Target, an amino-acid N-acetyltransferase from Halorhabdus: MPVTIREATGEDVPSLEILRRQAIEDACSDVYDRERFADLVASPDDRLPSAIESDAATVLLAETTITPVSFAIVEDGTIEALYTSPEYQHEGHASALLEDVERLATDRGWSRLEAVAPSVAVGFFEAQGFTPRESARWHGLPGTALRKAIEA

Starting minibinder, 91 residues: MTELEKILKEMKELQKEVEEYFKEGIYTQEKIKKYAEKQKKIFFKFQKVYNELLQKDLSEAESERNEQLYEEFMRVLFKVVELLEEMEKRR

In silico complex, binder last:
């Protein structure tokens, strides 16, 4: 299904919160301790509205005519969030969004992109050219820090 | 009628319009997009009011009623989105 990539606005926040919740539940519900995971899923992502209003951050989304299917939050060379709807997984939407994030990185003069990912997402980032660097905390849970060099 | 109930009614009215259009069997991207935008604006309104109510000291009964309205709103919203997605697929 064709998608368009654009910057998010405040009107997108409710739909993106649903997308985030669905993606996290689909990918992570069996991986982490249920009580700690439930707090992550149940709470709105305060970062999302603040990032949309910030000049320092960029929120990109990929959407069909009807609904967003993937989004990313990027600030200062860090991918703070990258989520894809479970219904649209394996259609290349997260990959296409990352290509736009890399173009943004080039335009901003960032020499690298960094991310912290839960274990289930490390394979996706590796396939996109990111290299695992060290253990890290993803929303207080076990995760992996990754990095990709960006060529000017 | 409470503000949440008013906005739920708006989404139900949109659901009826979208269901009638779905029955027509021939769809344009312009009209699908128009419905999708309308649904998004109604959802934003509902979520804004719901979040404001969460900041108040509500009785257990009021809180429970608001949660029921939220669940019903989401069911209607997902049905509208489902129909629009099917139209786009068939277009």
């Amino acid at each position: 299904m064709p998608v368009t990539i654009r910057e998010a606005t405040g009107e997108d926040v409710p739909s993106l919160e649903i997308l985030r919740r669905q993606a996290i539940e689909d990918a992570c519900s069996d991986v982490y301790d249920r009580e700690r995971f439930a707090d992550l899923v149940a709470s709105p992502d305060d970062r999302l509205p603040s990032a949309i209003e910030s000049d320092a951050a960029t929120v990109l989304l990929a959407e069909t005519t009807i609904t967003p299917v993937s989004f990313a939050i990027v600030e200062d060379g860090t991918i703070e969030a990258l989520y894809t709807s479970p219904e649209y997984q394996h259609e290349g939407h997260a990959s296409a969004l990352l290509e736009d994030v890399e173009r943004l990185a080039t335009d901003r003069g960032w020499s690298r992109l960094e991310a912290v990912a839960p274990s289930v997402a490390v394979g996706f980032f590796e396939a996109q050219g990111f290299t695992p660097r060290e253990s890290a905390r993803w929303h207080g849970l076990p995760g992996t820090a990754l990095r990709k060099a960006i060529e000017a | 009628m409470t503000e949440l109930e008013k906005i739920l009614k708006e989404m139900k009215e949109l659901q009826k319009e979208v269901e009638e259009y779905f029955k027509e069997g021939i769809y344009t991207q312009e009209k699908i997009k128009k419905y999708a935008e309308k649904q998004k604006k109604i959802f934003f309104k509902f979520q804004k009011v719901y979040n404001e109510l969460l900041q108040k000291d509500l009785s257990e009964a009021e809180s429970e009623r608001n949660e029921q309205l939220y669940e019903e709103f989401m069911r209607v919203l997902f049905k509208v989105v489902e129909l629009l997605e099917e139209m786009e697929k068939r277009r």

The binder's second and third helices lay across two patches of the target. One was helical, with nonpolar Pro14 and Ile18 beside acidic Glu11 and Asp12. The other was made of loops carrying Thr65, Ile66, Glu87 and Tyr88. All complexes were modeled, and all binding outcomes were predictions rather than measurements.

## Design 1: Q29N, K41H, F43N

Binder Gln29 had hydrogen-bonded to target Thr65, Lys41 had grazed target Glu11, and Phe43 had covered target Pro14 and Ile18. The predicted verdict was reduced binding. No reliable pose emerged, so a cost from putting polar asparagine on a nonpolar patch remained a guess.

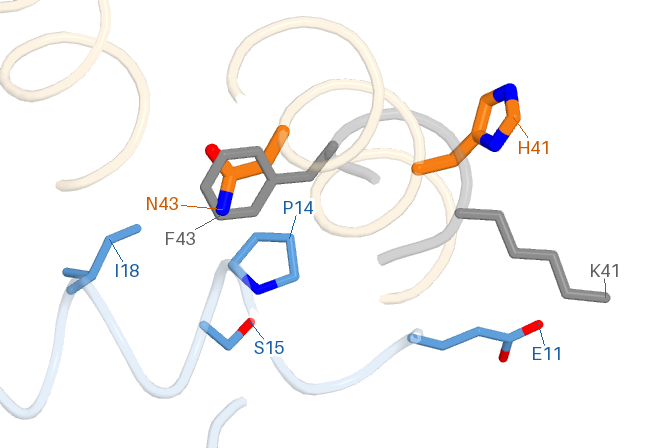
F43N and K41H near target Glu11, Pro14, Ser15 and Ile18, with old side chains gray, new ones orange and target residues blue. Only one of the repeated predictions is pictured each time, with dashes for its possible hydrogen bonds; the text goes by what most predictions agree on, which may be fewer bonds.

## Design 2: A36W, M74L

Binder Ala36 had rested on target Ile66, and Met74 on target Ile18. The computed change in binding was a decrease. The binder could not be placed with confidence. Tryptophan may have been too bulky for alanine's space, though neither swap was tested alone.

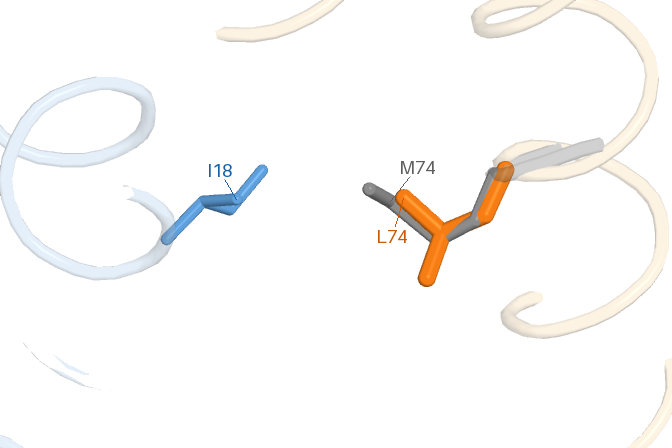
M74L beside target Ile18, with the variant overlaid on the parent's pose.

## Design 3: T28D, Q29E, Q47M

Binder loop residue Thr28 had no lasting contact, while Gln29 had bonded to target Thr65 and Gln47 had touched target Pro14. This design was predicted to underperform the parent sequence. Its pose was too uncertain to show why.

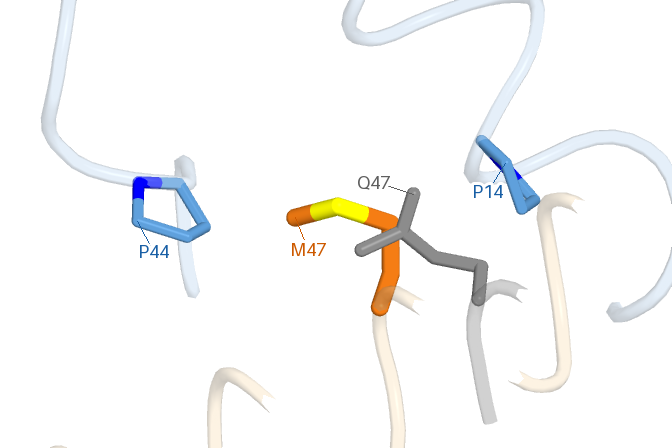
Q47M with target Pro14 and Pro44.

## Design 4: F44Q

Phe44, on the binder's second helix, had lain against target Gly10, Glu11 and Pro14. Modeled binding after the swap was reduced. No dependable pose was found, suggesting that the ring helped seat the starting binder.

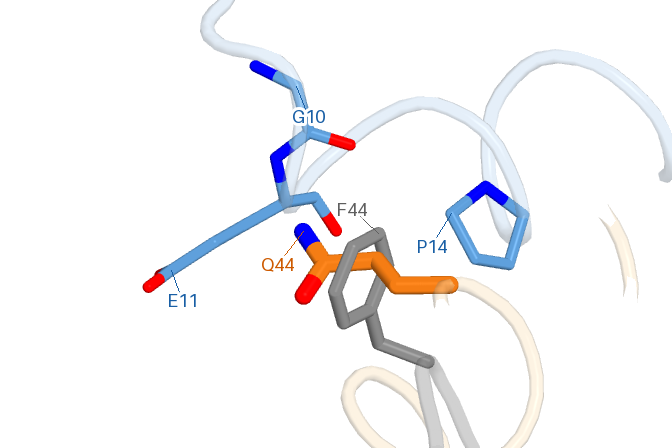
F44Q near target Gly10, Glu11 and Pro14.

## Design 5: F44Q, L84W, E85V

F44Q returned with two third-helix swaps. Binder Leu84 and Glu85 had both contacted target Ile66, and Glu85 had bonded to target Tyr88 near the target's like-charged Glu87. The predicted verdict was roughly unchanged binding. In a shifted pose, Gln44 grazed target Glu11, Trp84 met target Ser15, and Val85 had no stable partner. Binder Leu77, Phe78 and Val81 reached target Pro14, perhaps compensating for the missing ring. The swaps were not kept.

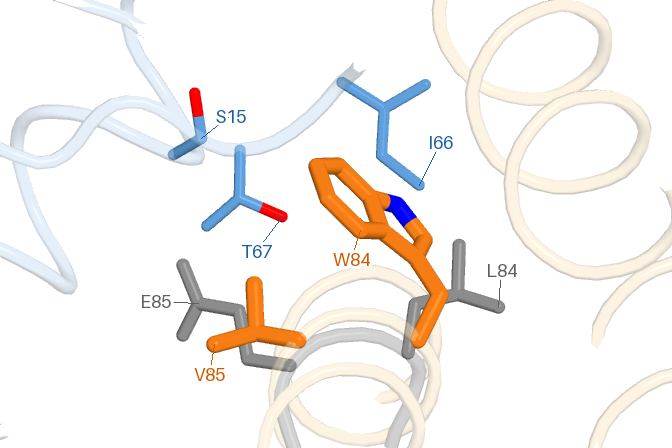
E85V and L84W with target Ser15, Ile66 and Thr67, the old binder overlaid on the new pose.

## Design 6: K40N, K41H, F43H

Binder Lys40 had formed a salt bridge with target Asp12, close to the target's positive Arg6. Lys41 had brushed target Glu11, and Phe43 had covered target Pro14 and Ile18. Computed binding showed little change. Asn40 hydrogen-bonded to the target's Ser15 and Glu11 backbone, His41 bonded to target Glu11, and His43 retained only target Pro14. The new bonds may have offset the lost bridge and packing. The parent sequence stayed.

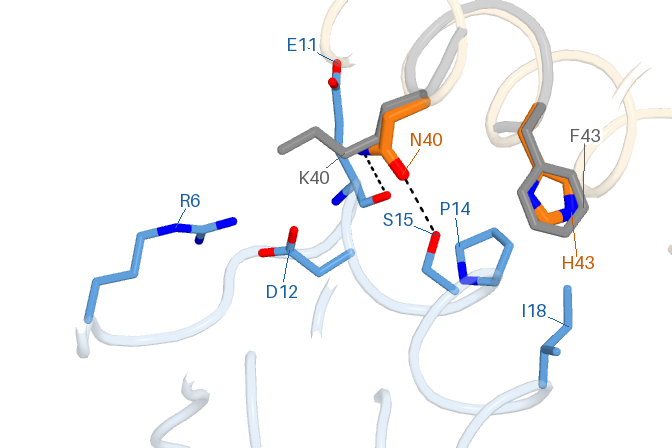
K40N and F43H among target Arg6, Glu11, Asp12, Pro14, Ser15 and Ile18.

## Design 7: F43I

Binder Phe43, the ring over target Pro14 and Ile18, became isoleucine. This binder was predicted to outperform its parent by a wide margin and became the parent sequence. Ile43 kept both contacts as the pose shifted, and binder Gln47 and Asn51 gained hydrogen bonds to target Glu17. Binder Gln29, Ile32 and Lys33 let go of the target's Thr65–Ile66 loop. A smaller, still nonpolar side chain probably let the second helix settle better on the helical patch.

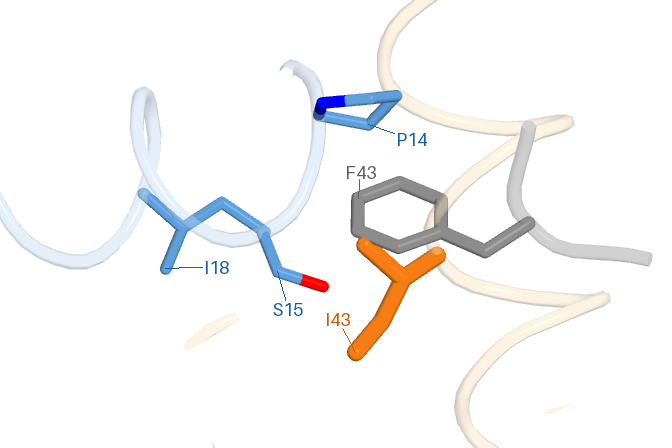
F43I beside target Pro14, Ser15 and Ile18.

## Design 8: F44Q, Q47M

Binder Phe44 and Gln47 had both touched target Pro14, with Gln47 also bonding to target Glu17. Modeled binding after the swaps improved, and both were carried forward. Gln44 stayed on target Pro14 and hydrogen-bonded to the target's Glu11 backbone. Met47 covered target Pro14 and Ile18, while binder Ile43 lost the latter contact. Binder Ile32 and Lys33 regained the target loop.

Both swaps had appeared in losing designs, so their value apparently depended on Ile43, on each other, or both.

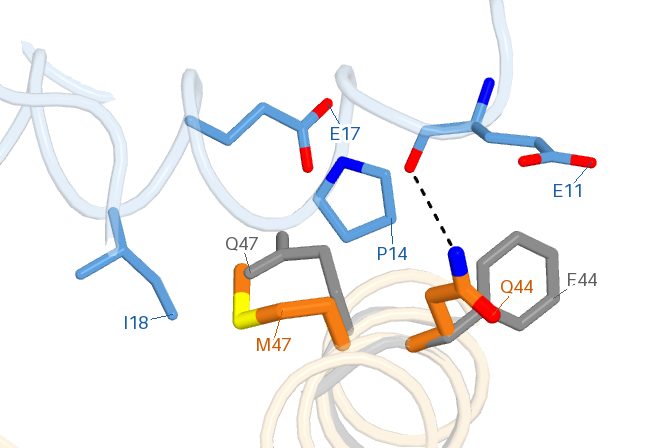
Q47M and F44Q with target Glu11, Pro14, Glu17 and Ile18.

## Design 9: M74V, V81I, E82K

On the binder's third helix, Met74 had contacted target Ile18, Val81 had contacted target Ile66, and Glu82 had no regular partner. The predicted verdict was improved binding, and all three swaps entered the parent sequence. Val74 only skimmed target Ile18 and Gln22, Ile81 spanned target Ile66 and Thr67, and Lys82 formed a salt bridge with target Glu87. Binder Gln39 also bonded to the target's Ile66 backbone. Complementary charge and fuller loop packing plausibly helped, but their effects were not separated.

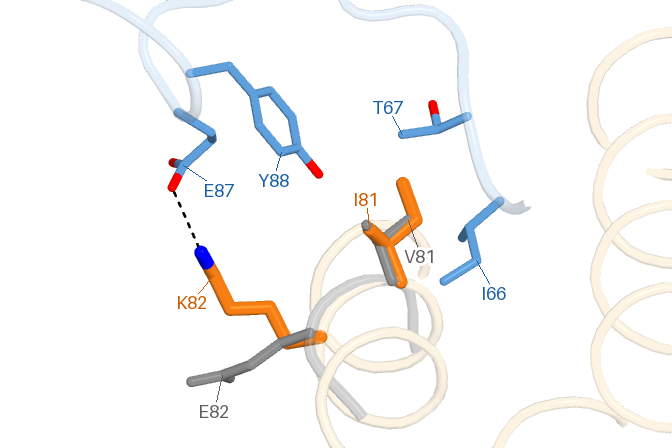
V81I and E82K near target Ile66, Thr67, Glu87 and Tyr88.

## Design 10: I81W, L84Y

Binder Ile81 and Leu84 had shared target Ile66, with Ile81 also on target Thr67. Computed binding decreased. Trp81 lay on target Thr67 and Pro68, and Tyr84 kept target Ile66, but binder Ile32, Lys33 and Gln39 lost their loop contacts. The larger rings may have pried the second helix off the loop.

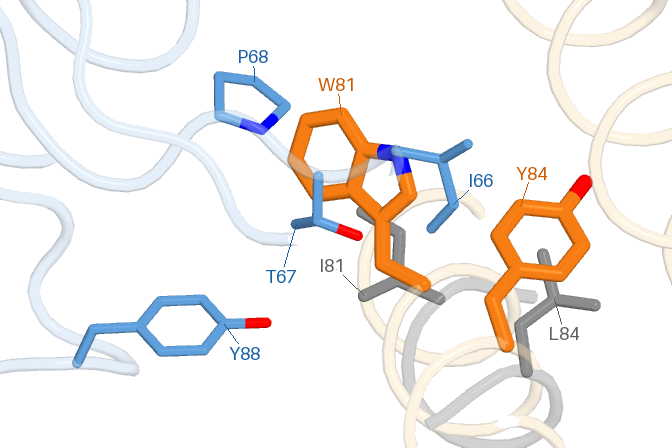
I81W and L84Y with target Ile66, Thr67, Pro68 and Tyr88.

## Design 11: F78Q, I81V

Binder Phe78 had leaned on target Gln22 and Glu87, and Ile81 on target Ile66 and Thr67. The design about matched the parent sequence in predicted binding and was not adopted. Val81 kept both contacts, while Gln78 merely brushed target Gln22. The binder's Lys82 bridge and Gln39 bond disappeared as its Leu77 gained target Ile18, suggesting that neither polar link was indispensable.

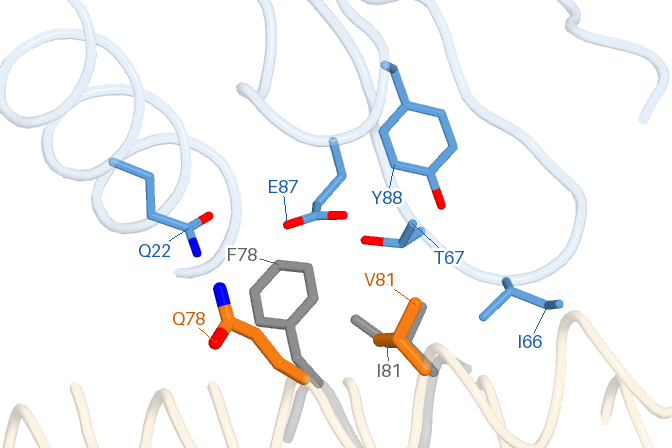
I81V and F78Q among target Gln22, Ile66, Thr67, Glu87 and Tyr88.

## Design 12: Q29M, Q44Y, S63K

Binder Gln29 had grazed target Thr65, Gln44 had engaged the target's Pro14 and Glu11 backbone, and Ser63 had no lasting contact. Modeled binding afterward was about the same, and the parent sequence stood. Met29 settled on target Thr65, Tyr44 kept target Pro14 without the backbone bond, and Lys63 remained free. Small gains and losses may have canceled.

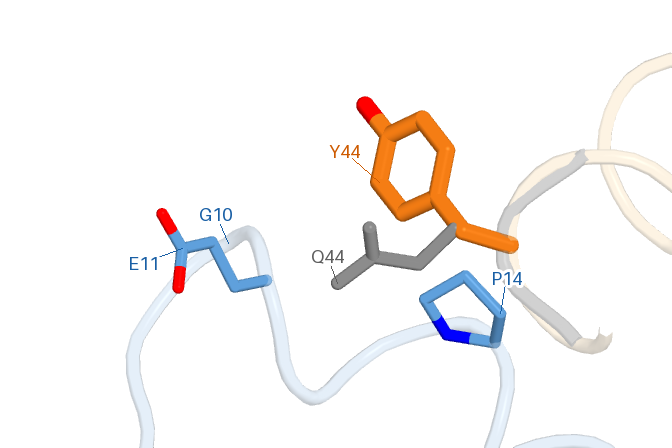
Q44Y beside target Gly10, Glu11 and Pro14.

## Design 13: E67Y, Y70D, F73I

Binder Glu67 had formed a salt bridge with target Arg21, Tyr70 had covered target Ile18 and Arg21, and Phe73 had skimmed target Ile18. The predicted verdict was reduced binding. Asp70 took over the bridge, Tyr67 met target Arg34, and Ile73 had no steady partner. The second helix gained contacts around target Ile18, but its Ile32, Lys33 and Ala36 left the target loop, apparently a poor trade.

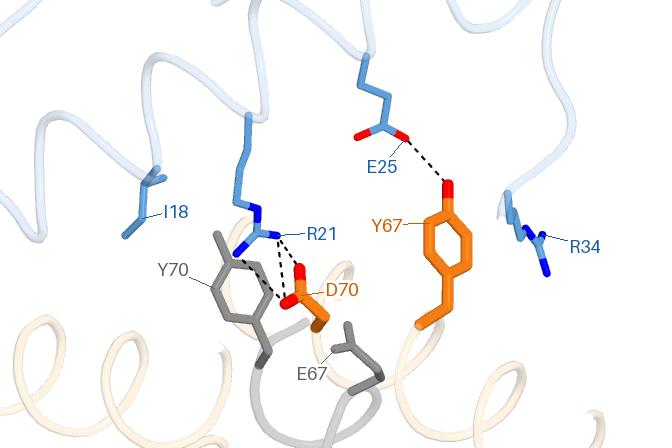
Y70D and E67Y with target Ile18, Arg21, Glu25 and Arg34.

## Design 14: Q29E, I43Y, F78K

Binder Gln29 had brushed target Thr65, Ile43 had sat on target Pro14, and Phe78 on target Gln22 and Glu87. The computed change in binding was a large decrease. Glu29 lost contact, Tyr43 touched target Pro14 and Ser15, and Lys78 bridged to target Glu87. Binder Ile32, Lys33 and Ala36 again left the loop. A poorly fitting ring at 43 would agree with the F43I result, although the other swaps could have contributed.

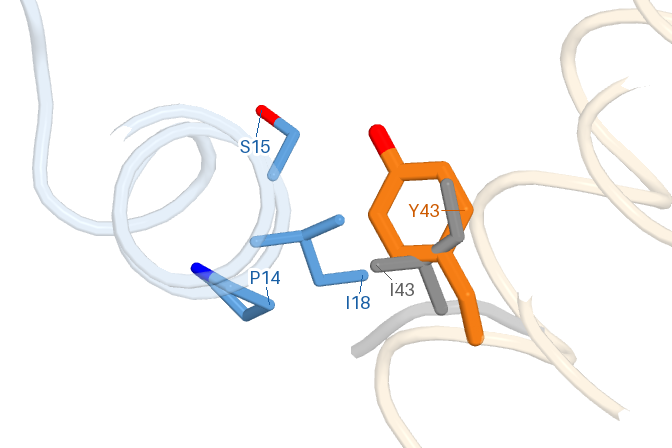
I43Y near target Pro14, Ser15 and Ile18.

## Design 15: K33D, Q44R, E85A

Binder Lys33 had touched target Thr65, and Gln44 target Glu11 and Pro14. Glu85 had nestled among target Met1, Ile66 and Tyr88, hydrogen-bonding to the last. This binder was predicted to underperform the parent sequence. Asp33 bonded to target Thr65 and Arg44 bridged to target Glu11, but Ala85 made only glancing contacts. The pose shifted, and binder Lys40 lost its bridge to target Asp12. The new polar links probably did not repay these losses.

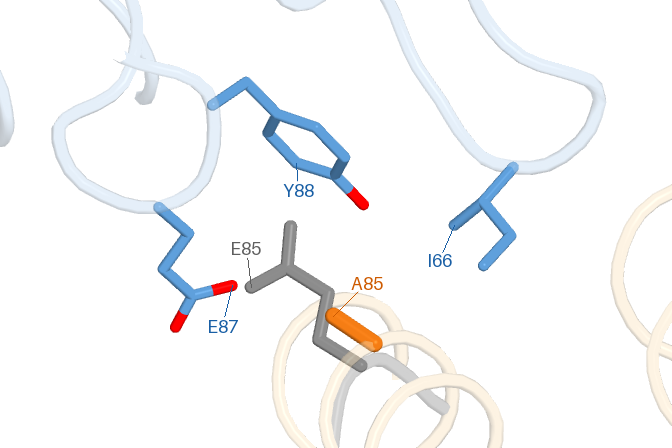
E85A with target Ile66, Glu87 and Tyr88, the old binder overlaid on the new pose.

## Final design and what the predictions favored

Design 9 was the overall best, with predicted binding far better than the start and a confidently modeled interface. It carried F43I, F44Q, Q47M, M74V, V81I and E82K.

Final sequence: MTELEKILKEMKELQKEVEEYFKEGIYTQEKIKKYAEKQKKIIQKFMKVYNELLQKDLSEAESERNEQLYEEFVRVLFKVIKLLEEMEKRR

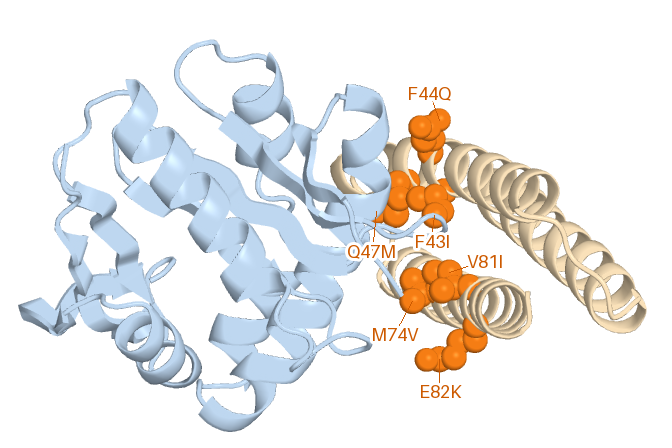
The whole final complex, with the target pale blue, the binder pale orange and side chains that differ from the start as orange spheres.

Over target Pro14 and Ile18, the predictions favored nonpolar binder side chains, most clearly compact isoleucine at 43. With that in place, they favored methionine at 47 together with glutamine at 44, which could bond to the target backbone. Around this patch, binder Lys40 paired with target Asp12, Asn51 with target Glu17, and Tyr50, Glu67 and Tyr70 with target Arg21.

Around target Ile66, they favored modest aliphatic residues at binder positions 32, 36, 81 and 84, with Glu85 bonding to target Tyr88. Binder Lys82 complemented target Glu87, though that bridge seemed replaceable.

The predictions disfavored designs with added aromatic bulk at binder 36, at 43, or at 81 and 84 together, although each of those swaps had company. New salt bridges did not rescue designs that gave up packing on the target's loops.